The surface covered by the binder centres on one helix of the target, with loops and the end of a second helix alongside. It mixes hydrophobic side chains with several lysines and a few acidic residues. The target is a methylated-DNA--[protein]-cysteine S-methyltransferase from an Actinomycetota bacterium, possibly just one domain of it, and the binder is a 65-residue minibinder.

Target sequence: MRPKPVELSADSFNTTNGTGWIIFSDRGLRALKLPKTGAKQPAGTRLKKTNISKMLEAYFKGKKTVFDAKIDWSQYSEFEKKTLAGCAQIKYGEKISYKELARKIKSDKAFRAVGNALNKNRLPGIIPCHRIVRSDGSPGGFASGETTKKRLLELEKI

Starting binder: MKKYTYEEQVELFRKAQEVRDEYKKKHNIKDGYIGFAKLYFIMFDFLEKEGLTSDEQDRLFREVQ

In silico complex, binder last:
């Protein structure tokens, strides 16, 4: 048995660092392509406007932005959802350690699994995994690369 | 302190899922929105009150559907 194809839509947003793309379906937001020069519409998507694009433009201008959005969680395991949902509770301009996040989600002794789940985040910025840092304050790993994590932290001035 | 077999822990986890789903319906919590994180804490509270440790809860969240 084959699942039905998921129809994907995309909308663009513009920043001083280039064009970003938000990819979504009727189940919610699916992936964020961070702004870069010359970024083109993602393959396999159709153009469709979403209000999230305006929120993303504001966010990348450094405006404090709280994303209240429907997310397509179907791409994540239950543990990944638990971890990313816990991460989403960390406020703009704040950061906590991997240990603290693990404690909050009742995974105190599975901090490696927590880190792996954070690396599955396809919506950087919107799900704020960049706000999870090592206990010594160093950034740690990040799905979109350590440079991207540092840029998001600097954008929020932390 | 209560001790449960793994099968009993699974049964408690499924009851926690029922409590979560009832809470979701009662409070009109929308699927997929970031606010759904409350539902995990509803389950954590239920399982903790039944005496499951964080390690036991963590295993169940990883293994049970």
């Amino acid at each position: 048995m084959r699942p039905k194809p998921v129809e994907l839509s995309a909308d663009s947003f513009n920043t001083t660092n280039g064009t970003g793309w938000i990819i979504f379906s009727d189940r919610g937001l699916r992936a964020l392509k961070l702004p870069k020069t010359g970024a083109k519409q993602p393959a396999g998507t159709r153009l469709k406007k979403t209000n999230i694009s305006k929120m993303l433009e504001a966010y990348f201008k450094g405006k404090k932005t709280v994303f209240d959005a429907k997310i397509d969680w179907s791409q994540y395991s239950e543990f990944e959802k638990k971890t990313l949902a816990g991460c989403a509770q960390i406020k703009y301009g704040e950061k906590i350690s991997y240990k603290e996040l693990a404690r909050k989600i009742k995974s105190d002794k599975a901090f490696r699994a927590v880190g792996n789940a954070l690396n599955k985040n396809r919506l950087p910025g919107i799900i704020p995994c960049h706000r999870i840092v090592r206990s010594d304050g160093s950034p740690g790993g990040f799905a979109s690369g350590e440079t991207t994590k540092k840029r998001l932290l600097e954008l929020e001035k932390i | 302190m209560k001790k449960y077999t793994y099968e009993e822990q699974v049964e408690l986890f499924r009851k926690a899922q029922e409590v979560r789903d009832e809470y979701k319906k009662k409070h009109n919590i929308k699927d997929g929105y970031i606010g759904f994180a409350k539902l995990y804490f509803i389950m954590f509270d239920f399982l903790e009150k039944e005496g499951l440790t964080s390690d036991e809860q963590d295993r169940l969240f990883r293994e049970v559907q």

All structures and outcomes here are model predictions, so experiments might show something different. Each step mutates the baseline, meaning the best design so far, and is judged against it. At the outset, the binder's second helix lies across the target's Glu78, Lys81, Lys82 and Ala85, with the preceding loop and the third helix adding contacts on either side.

Q: True or false: Gln57→Phe is predicted to strengthen binding to the target.

A: False; predicted binding gets weaker, and the baseline stays. Gln57, on the binder's third helix, only grazes the target's Lys106. With phenylalanine there, the model cannot place the binder with confidence. An aromatic ring may be a poor fit for this polar edge, but so faint a starting contact does not explain the loss.

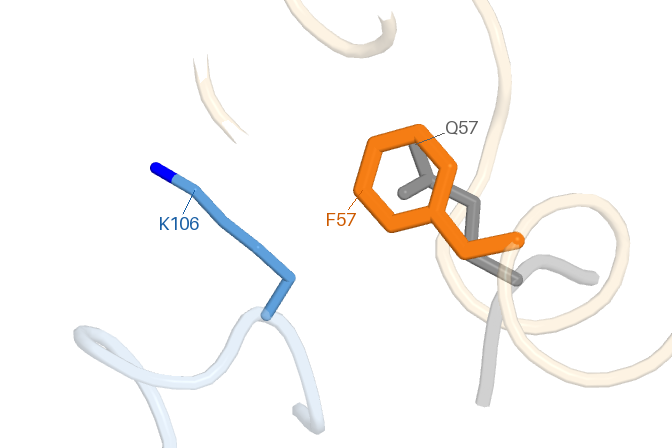
Gln57→Phe beside the target's Lys106, with the old side chain gray, the new one orange and target residues blue. The close-ups each come from a single predicted structure, whose polar contacts are dashed; the text counts only contacts that most of the models share.

Q: How is modelled binding affected by Ala37→Pro?

A: Negatively, so the mutation is dropped. Ala37 sits in the binder's second helix, resting against the target's Ala85 and Gln89, and the proline variant has no reliable docked arrangement. Proline lacks the amide hydrogen that helical hydrogen bonding needs, so it probably distorts the helix where it meets the target.

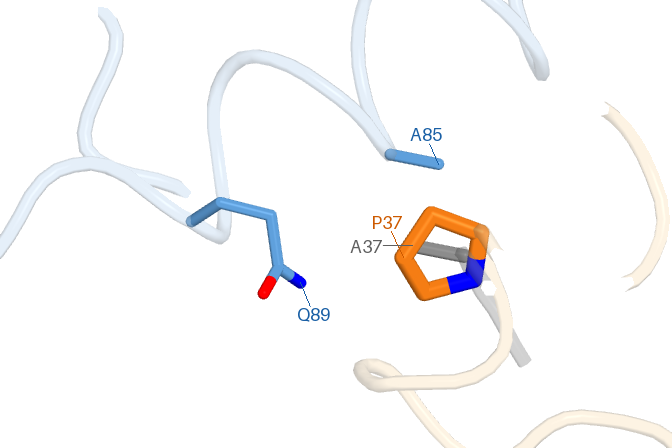
Ala37→Pro with the target's Ala85 and Gln89.

Q: Is complex formation predicted to be favoured or disfavoured by Glu48→Ser?

A: Neither; it comes out about the same, and the baseline keeps Glu48. That residue, toward the end of the binder's second helix, forms a salt bridge with the target's Lys106, which the shorter, uncharged serine hardly reaches. The bridge seems to be worth little, as is common when water competes for both charges.

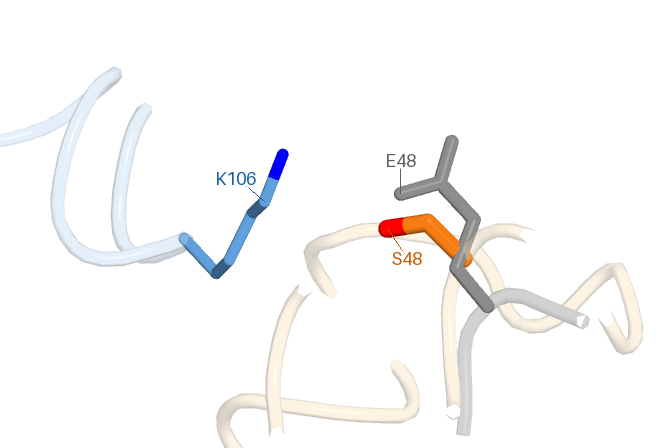
Glu48→Ser with the target's Lys106.

Q: Does Phe44→Pro strengthen or weaken the modelled complex?

A: It weakens it, and is discarded. Phe44, in the binder's second helix, lies against the target's Lys82, Ile105 and Lys106. With proline, no dependable pose emerges. The mutation both removes a broad contact surface and puts a helix breaker inside a helix, and either could be responsible.

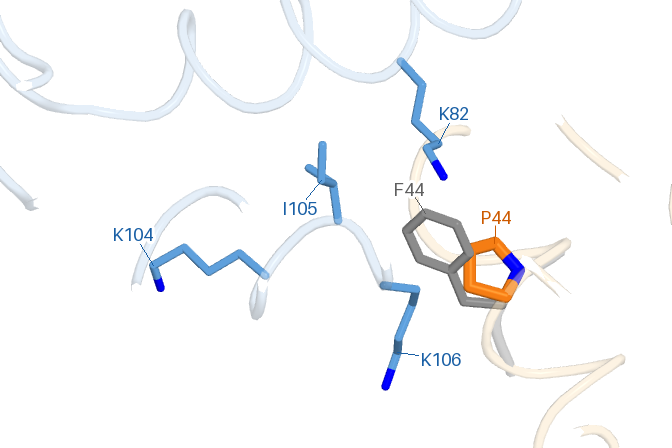
Phe44→Pro, laid onto the earlier design's pose, with the target's Lys82, Ile105 and Lys106.

Q: What is the predicted verdict on Tyr33→Phe: tighter, looser or the same binding?

A: Much tighter, and this variant becomes the baseline. Tyr33, at the start of the binder's second helix, lies along the target's loop residues Asp68, Ala69 and Lys70. Phe33 instead nestles among the target's Ile71, Trp73, Leu84, Ala85, Ala88, Ile127 and Pro128, while its backbone hydrogen-bonds to Asp68 and Ala69.

The binder's neighbouring residues adjust. Gly32 gives up its hydrogen bonds to the target's Ile71 and Trp73, and Ile34 exchanges contact with Ile71 for a backbone hydrogen bond to Asp68. The binder's Asp31 now meets the target's Lys70. Tyrosine differs from phenylalanine only by a hydroxyl, which is costly to bury without a partner, so removing it probably lets the ring enter this hydrophobic pocket.

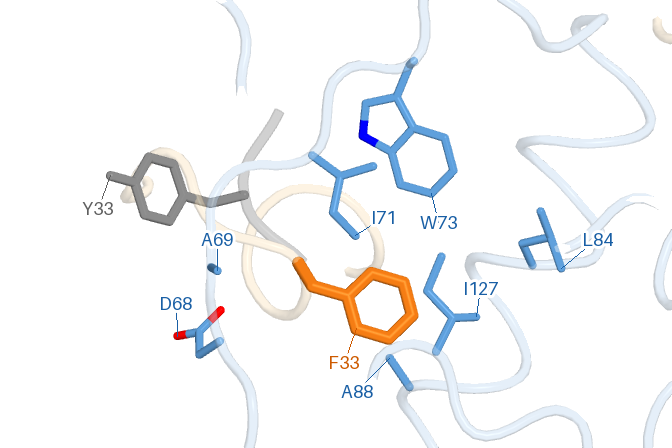
Tyr33→Phe with target residues including Ile71, Trp73, Leu84, Ala88 and Ile127.

Q: What does Asp31→Glu do to the computed binding?

A: It leaves it roughly unchanged, so Asp31 stays. This binder loop residue touches the target's Lys70, whereas glutamate only brushes it. Farther off, the binder's Glu48 picks up contact with the target's Lys106. The charge is conserved, and the exact reach of this side chain appears to matter little.

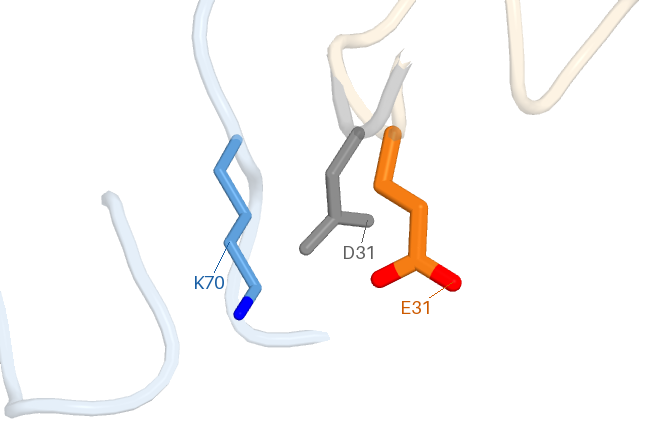
Asp31→Glu with the target's Lys70.

Q: True or false: Ile34→Lys strengthens binding in the model.

A: False; modelled binding is essentially unchanged, and the baseline stands. Both residues, early in the binder's second helix, lean on the target's Asp68 and hydrogen-bond to it through the backbone. That bond needs no particular side chain, which may explain the tolerance. Lysine gains no salt bridge despite the nearby acid.

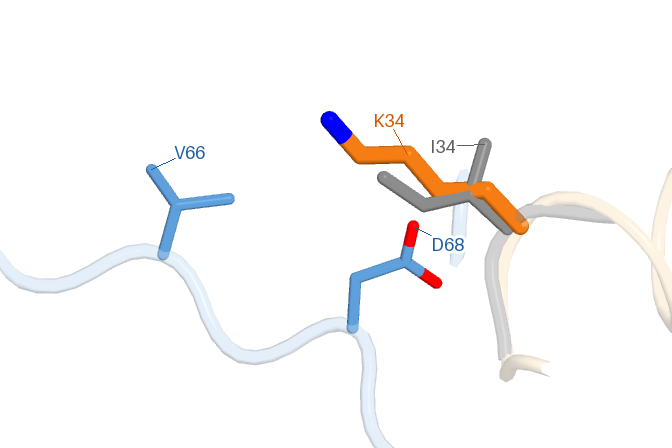
Ile34→Lys with the target's Val66 and Asp68.

Q: How is predicted binding affected by Asp31→Glu together with Phe36→Leu?

A: Very negatively, and neither is kept. Leu36, in the binder's second helix, touches the same target residues as Phe36: Trp73, Lys81 and Ala85. Glu31 trades contact with the target's Lys70 for backbone hydrogen bonds to Ile71 and Trp73. Meanwhile the binder's Phe33 loses its bonds to Asp68 and Ala69 and its contact with Leu84, and the first helix's Gln17 and Arg20 engage the target's Glu78.

Since Asp31→Glu alone is neutral, suspicion falls on the leucine or on the combination. The larger ring at 36 may help keep Phe33 seated.

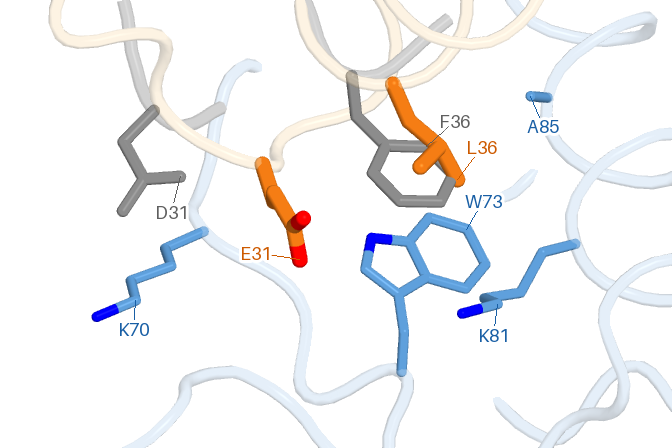
Phe36→Leu and Asp31→Glu with the target's Lys70, Trp73, Lys81 and Ala85.

Q: In the model, is complex formation favoured or disfavoured by Asp55→Tyr?

A: Neither, and the baseline is unchanged. Asp55, on the binder's third helix, forms a salt bridge with the target's Lys109 in the starting design but scarcely touches it in the current baseline. Tyrosine finds no lasting contact, so there seems to be little here to gain or lose.

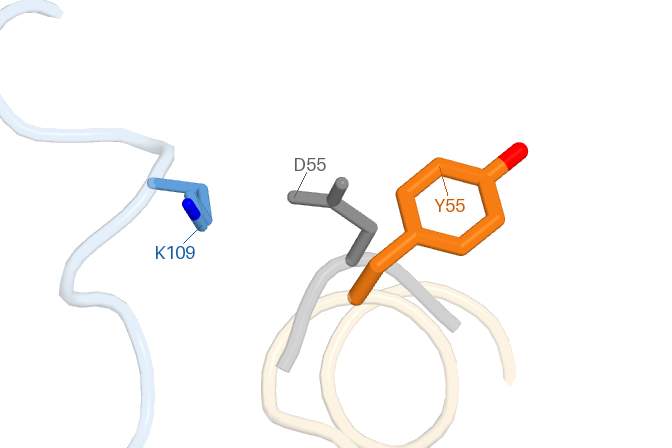
Asp55→Tyr with the target's Lys109.

Q: Are Ala37→Val and Phe44→Gln together expected to strengthen or weaken the complex?

A: They are predicted to weaken it greatly, and both are dropped. Val37 keeps alanine's contact with the target's Ala85 and adds Gln89. Gln44 replaces the ring's packing against Lys82, Ile105 and Lys106 with a hydrogen bond to Lys82. The binder also loses backbone bonds from Phe33 to Ala69 and from Ile34 to Asp68, along with Tyr40's contact with Ala85, while its first helix again engages Glu78. This step alone cannot apportion the blame.

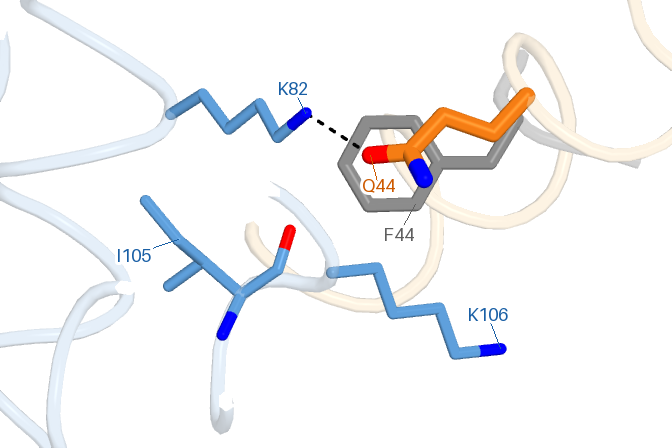
Phe44→Gln, with the old binder laid onto the new pose, beside the target's Lys82, Ile105 and Lys106.

Q: What verdict does the model give on Ala37→Val alone: tighter, looser or the same binding?

A: Much looser, so Ala37 stays. Valine still touches the target's Ala85, but the binder's Phe33 loses contact with Leu84 and Pro128 in the pocket. The branched side chain probably props the two helices apart, and it also suits a helix less well than alanine does. Valine is thus enough for a large loss, leaving the effect of glutamine at 44 unresolved.

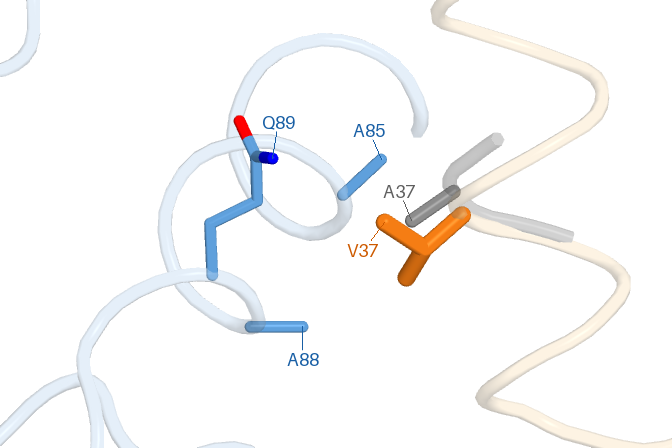
Ala37→Val with the target's Ala85, Ala88 and Gln89.

Q: What do Phe36→Met and Phe41→Lys together do to predicted binding?

A: They impair it, and the baseline holds. Met36 keeps the target's Trp73 and Lys81 but loses Ala85. Phe41, also in the binder's second helix, covers the target's Gly86 and Gln89, whereas Lys41 makes no stable contact. The binder's Phe33 loses its Ala69 bond and Leu84 contact, Asp31 leaves Lys70, and the first helix turns to Glu78 once more. Lost aromatic packing is a plausible cause, though the two mutations cannot be separated.

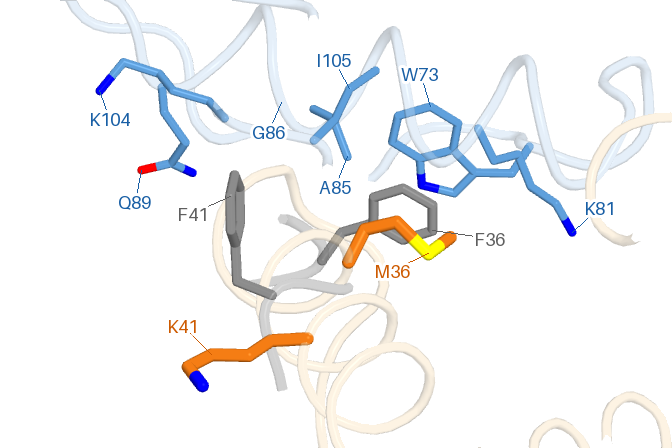
Phe36→Met and Phe41→Lys with target residues including Trp73, Lys81, Ala85, Gly86 and Gln89.

Q: True or false: Ile34→Leu with Phe44→Arg is predicted to strengthen binding.

A: True; predicted binding improves greatly, and both mutations enter the baseline. Leu34 preserves the contacts with the target's Asp68 and also reaches Ala88. Arg44 gives up Ile105 and Lys106 but forms a salt bridge with Glu78, while still lying against Lys82 despite their like charges. The binder's Phe41 now packs against Lys82, Ala85 and Ile105, taking over some of the old ring's territory.

A few binder contacts lapse: Asp31 with Lys70, Phe33 with Leu84, and Phe36 with Ala85. The new bridge and the repacking plausibly outweigh them, but neither mutation is tested alone, so the credit belongs to the pair.

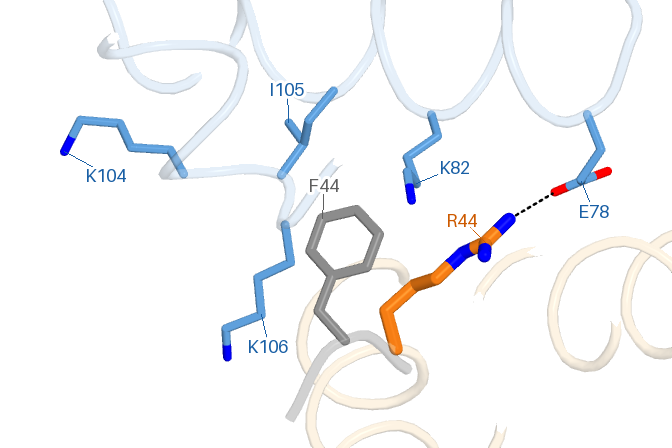
Phe44→Arg with target residues including Glu78, Lys82, Ile105 and Lys106.

Q: How is computed binding affected by Asp31→Tyr combined with Phe41→Lys?

A: Very negatively, and both are set aside. Tyr31 rests on the target's Lys70, which Asp31 now hardly meets. Lys41, however, keeps none of Phe41's contacts with Lys82, Ala85, Gly86 and Ile105. The binder shifts, its first helix meeting Glu78 and Phe33 losing Ala85 and both backbone bonds. A positive charge probably suits this patch beside Lys82 poorly, although lysine at 41 is only ever tested with another mutation.

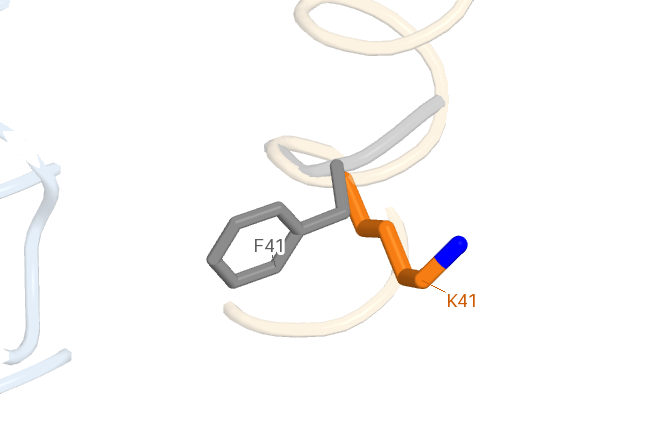
Phe41→Lys, with the old binder laid onto the new pose and no target residue near enough to draw.

Q: Do Leu34→Met and Phe61→Asp together favour or disfavour the predicted complex?

A: They strongly disfavour it, so neither carries forward. Met34 keeps the target's Asp68 and swaps Ala88 for Val66. Phe61, on the binder's third helix, lies against the target's Glu78, and aspartate brings a like charge to that spot. The binder's Tyr40 and Arg44 both lose their bonds to Glu78, and Arg44 leaves Lys82. New contacts, including a salt bridge from the binder's Glu48 to Lys106, do not compensate. Repulsion at Glu78 is the likeliest explanation, though methionine may contribute.

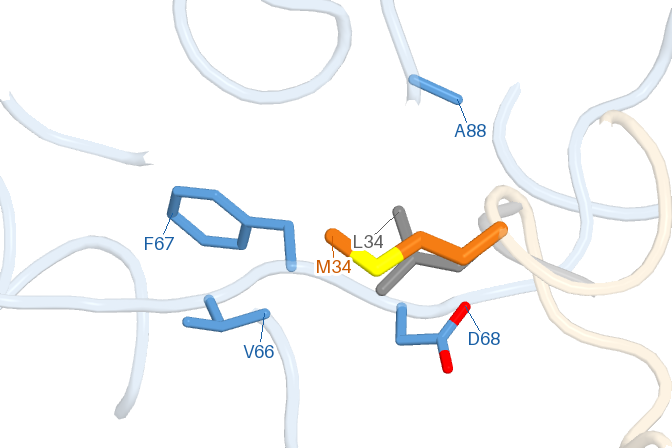
Leu34→Met with the target's Val66, Phe67, Asp68 and Ala88.

Q: Does Tyr40→Arg strengthen or weaken the complex in the model?

A: It weakens it, and Tyr40 is retained. This tyrosine, midway along the binder's second helix, hydrogen-bonds to the target's Glu78 and packs against Lys81 and Lys82. Arginine makes a salt bridge with Glu78 but loses that packing and brings its charge close to Lys81. The binder's Phe36 also loses Lys81, though it regains Ala85. Tyrosine probably fits better because it can bond to the acid without repelling the lysines.

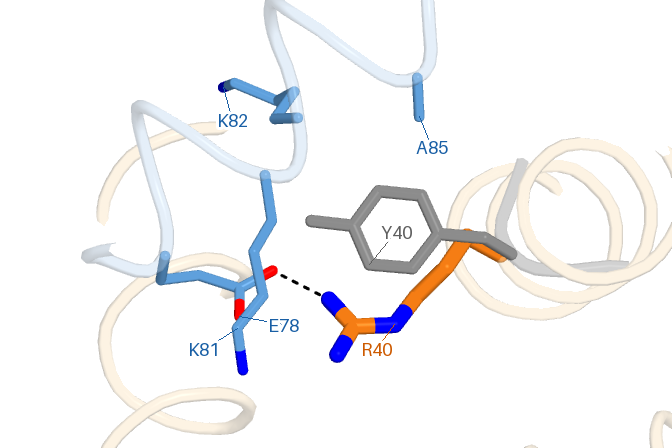
Tyr40→Arg with the target's Glu78, Lys81, Lys82 and Ala85.

Q: What is the computed verdict on Asp45→Gly: tighter, looser or the same binding?

A: About the same, so the baseline keeps Asp45. This residue of the binder's second helix forms a salt bridge with the target's Lys106, and glycine makes no persistent contact. As with Glu48 earlier, a bridge to this lysine appears dispensable.

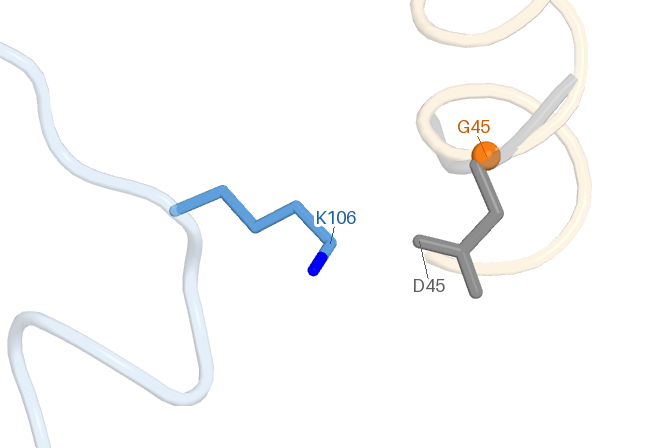
Asp45→Gly with the target's Lys106.

The best design overall carries Tyr33→Phe, Ile34→Leu and Phe44→Arg. It is predicted to bind far better than the starting design, with a confidently modelled interface.

Final binder: MKKYTYEEQVELFRKAQEVRDEYKKKHNIKDGFLGFAKLYFIMRDFLEKEGLTSDEQDRLFREVQ

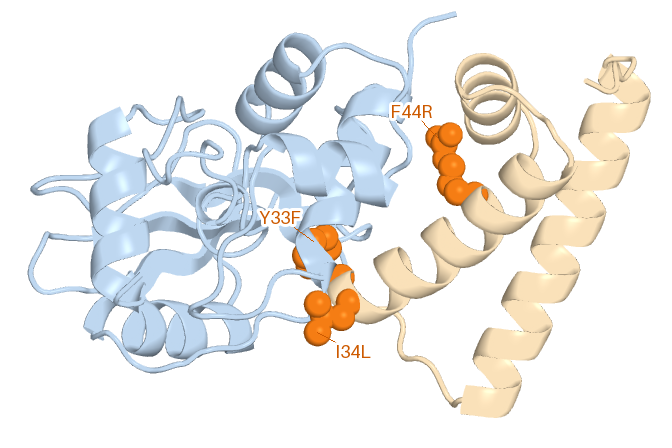
The final complex, with the target pale blue, the binder pale orange and side chains that differ from the start as orange spheres.

So what does this target want? The predictions favour an interface carried by the binder's second helix, anchored by phenylalanine at 33 in the pocket formed by the target's Ile71, Trp73, Ala88, Ile127 and Pro128. Backbone hydrogen bonds to Asp68 and Ala69 accompany that fit. Binder position 37 does best as a small alanine against the target's Ala85, flanked by phenylalanines at 36 and 41, though the evidence for those rings comes from paired mutations.

Around the target's Glu78, the model favours tyrosine at binder position 40, arginine at 44 (in combination with leucine at 34), and probably an uncharged ring at 61. Salt bridges from 45 or 48 to the target's Lys106 seem individually optional, and 31, 34 and 55 tolerate some variation.

The predictions argue against proline within the binding helix, a hydroxyl on the ring at 33, valine at 37, arginine at 40 and phenylalanine at 57. More tentatively, they also discourage lysine at 41 and an acid facing the target's Glu78.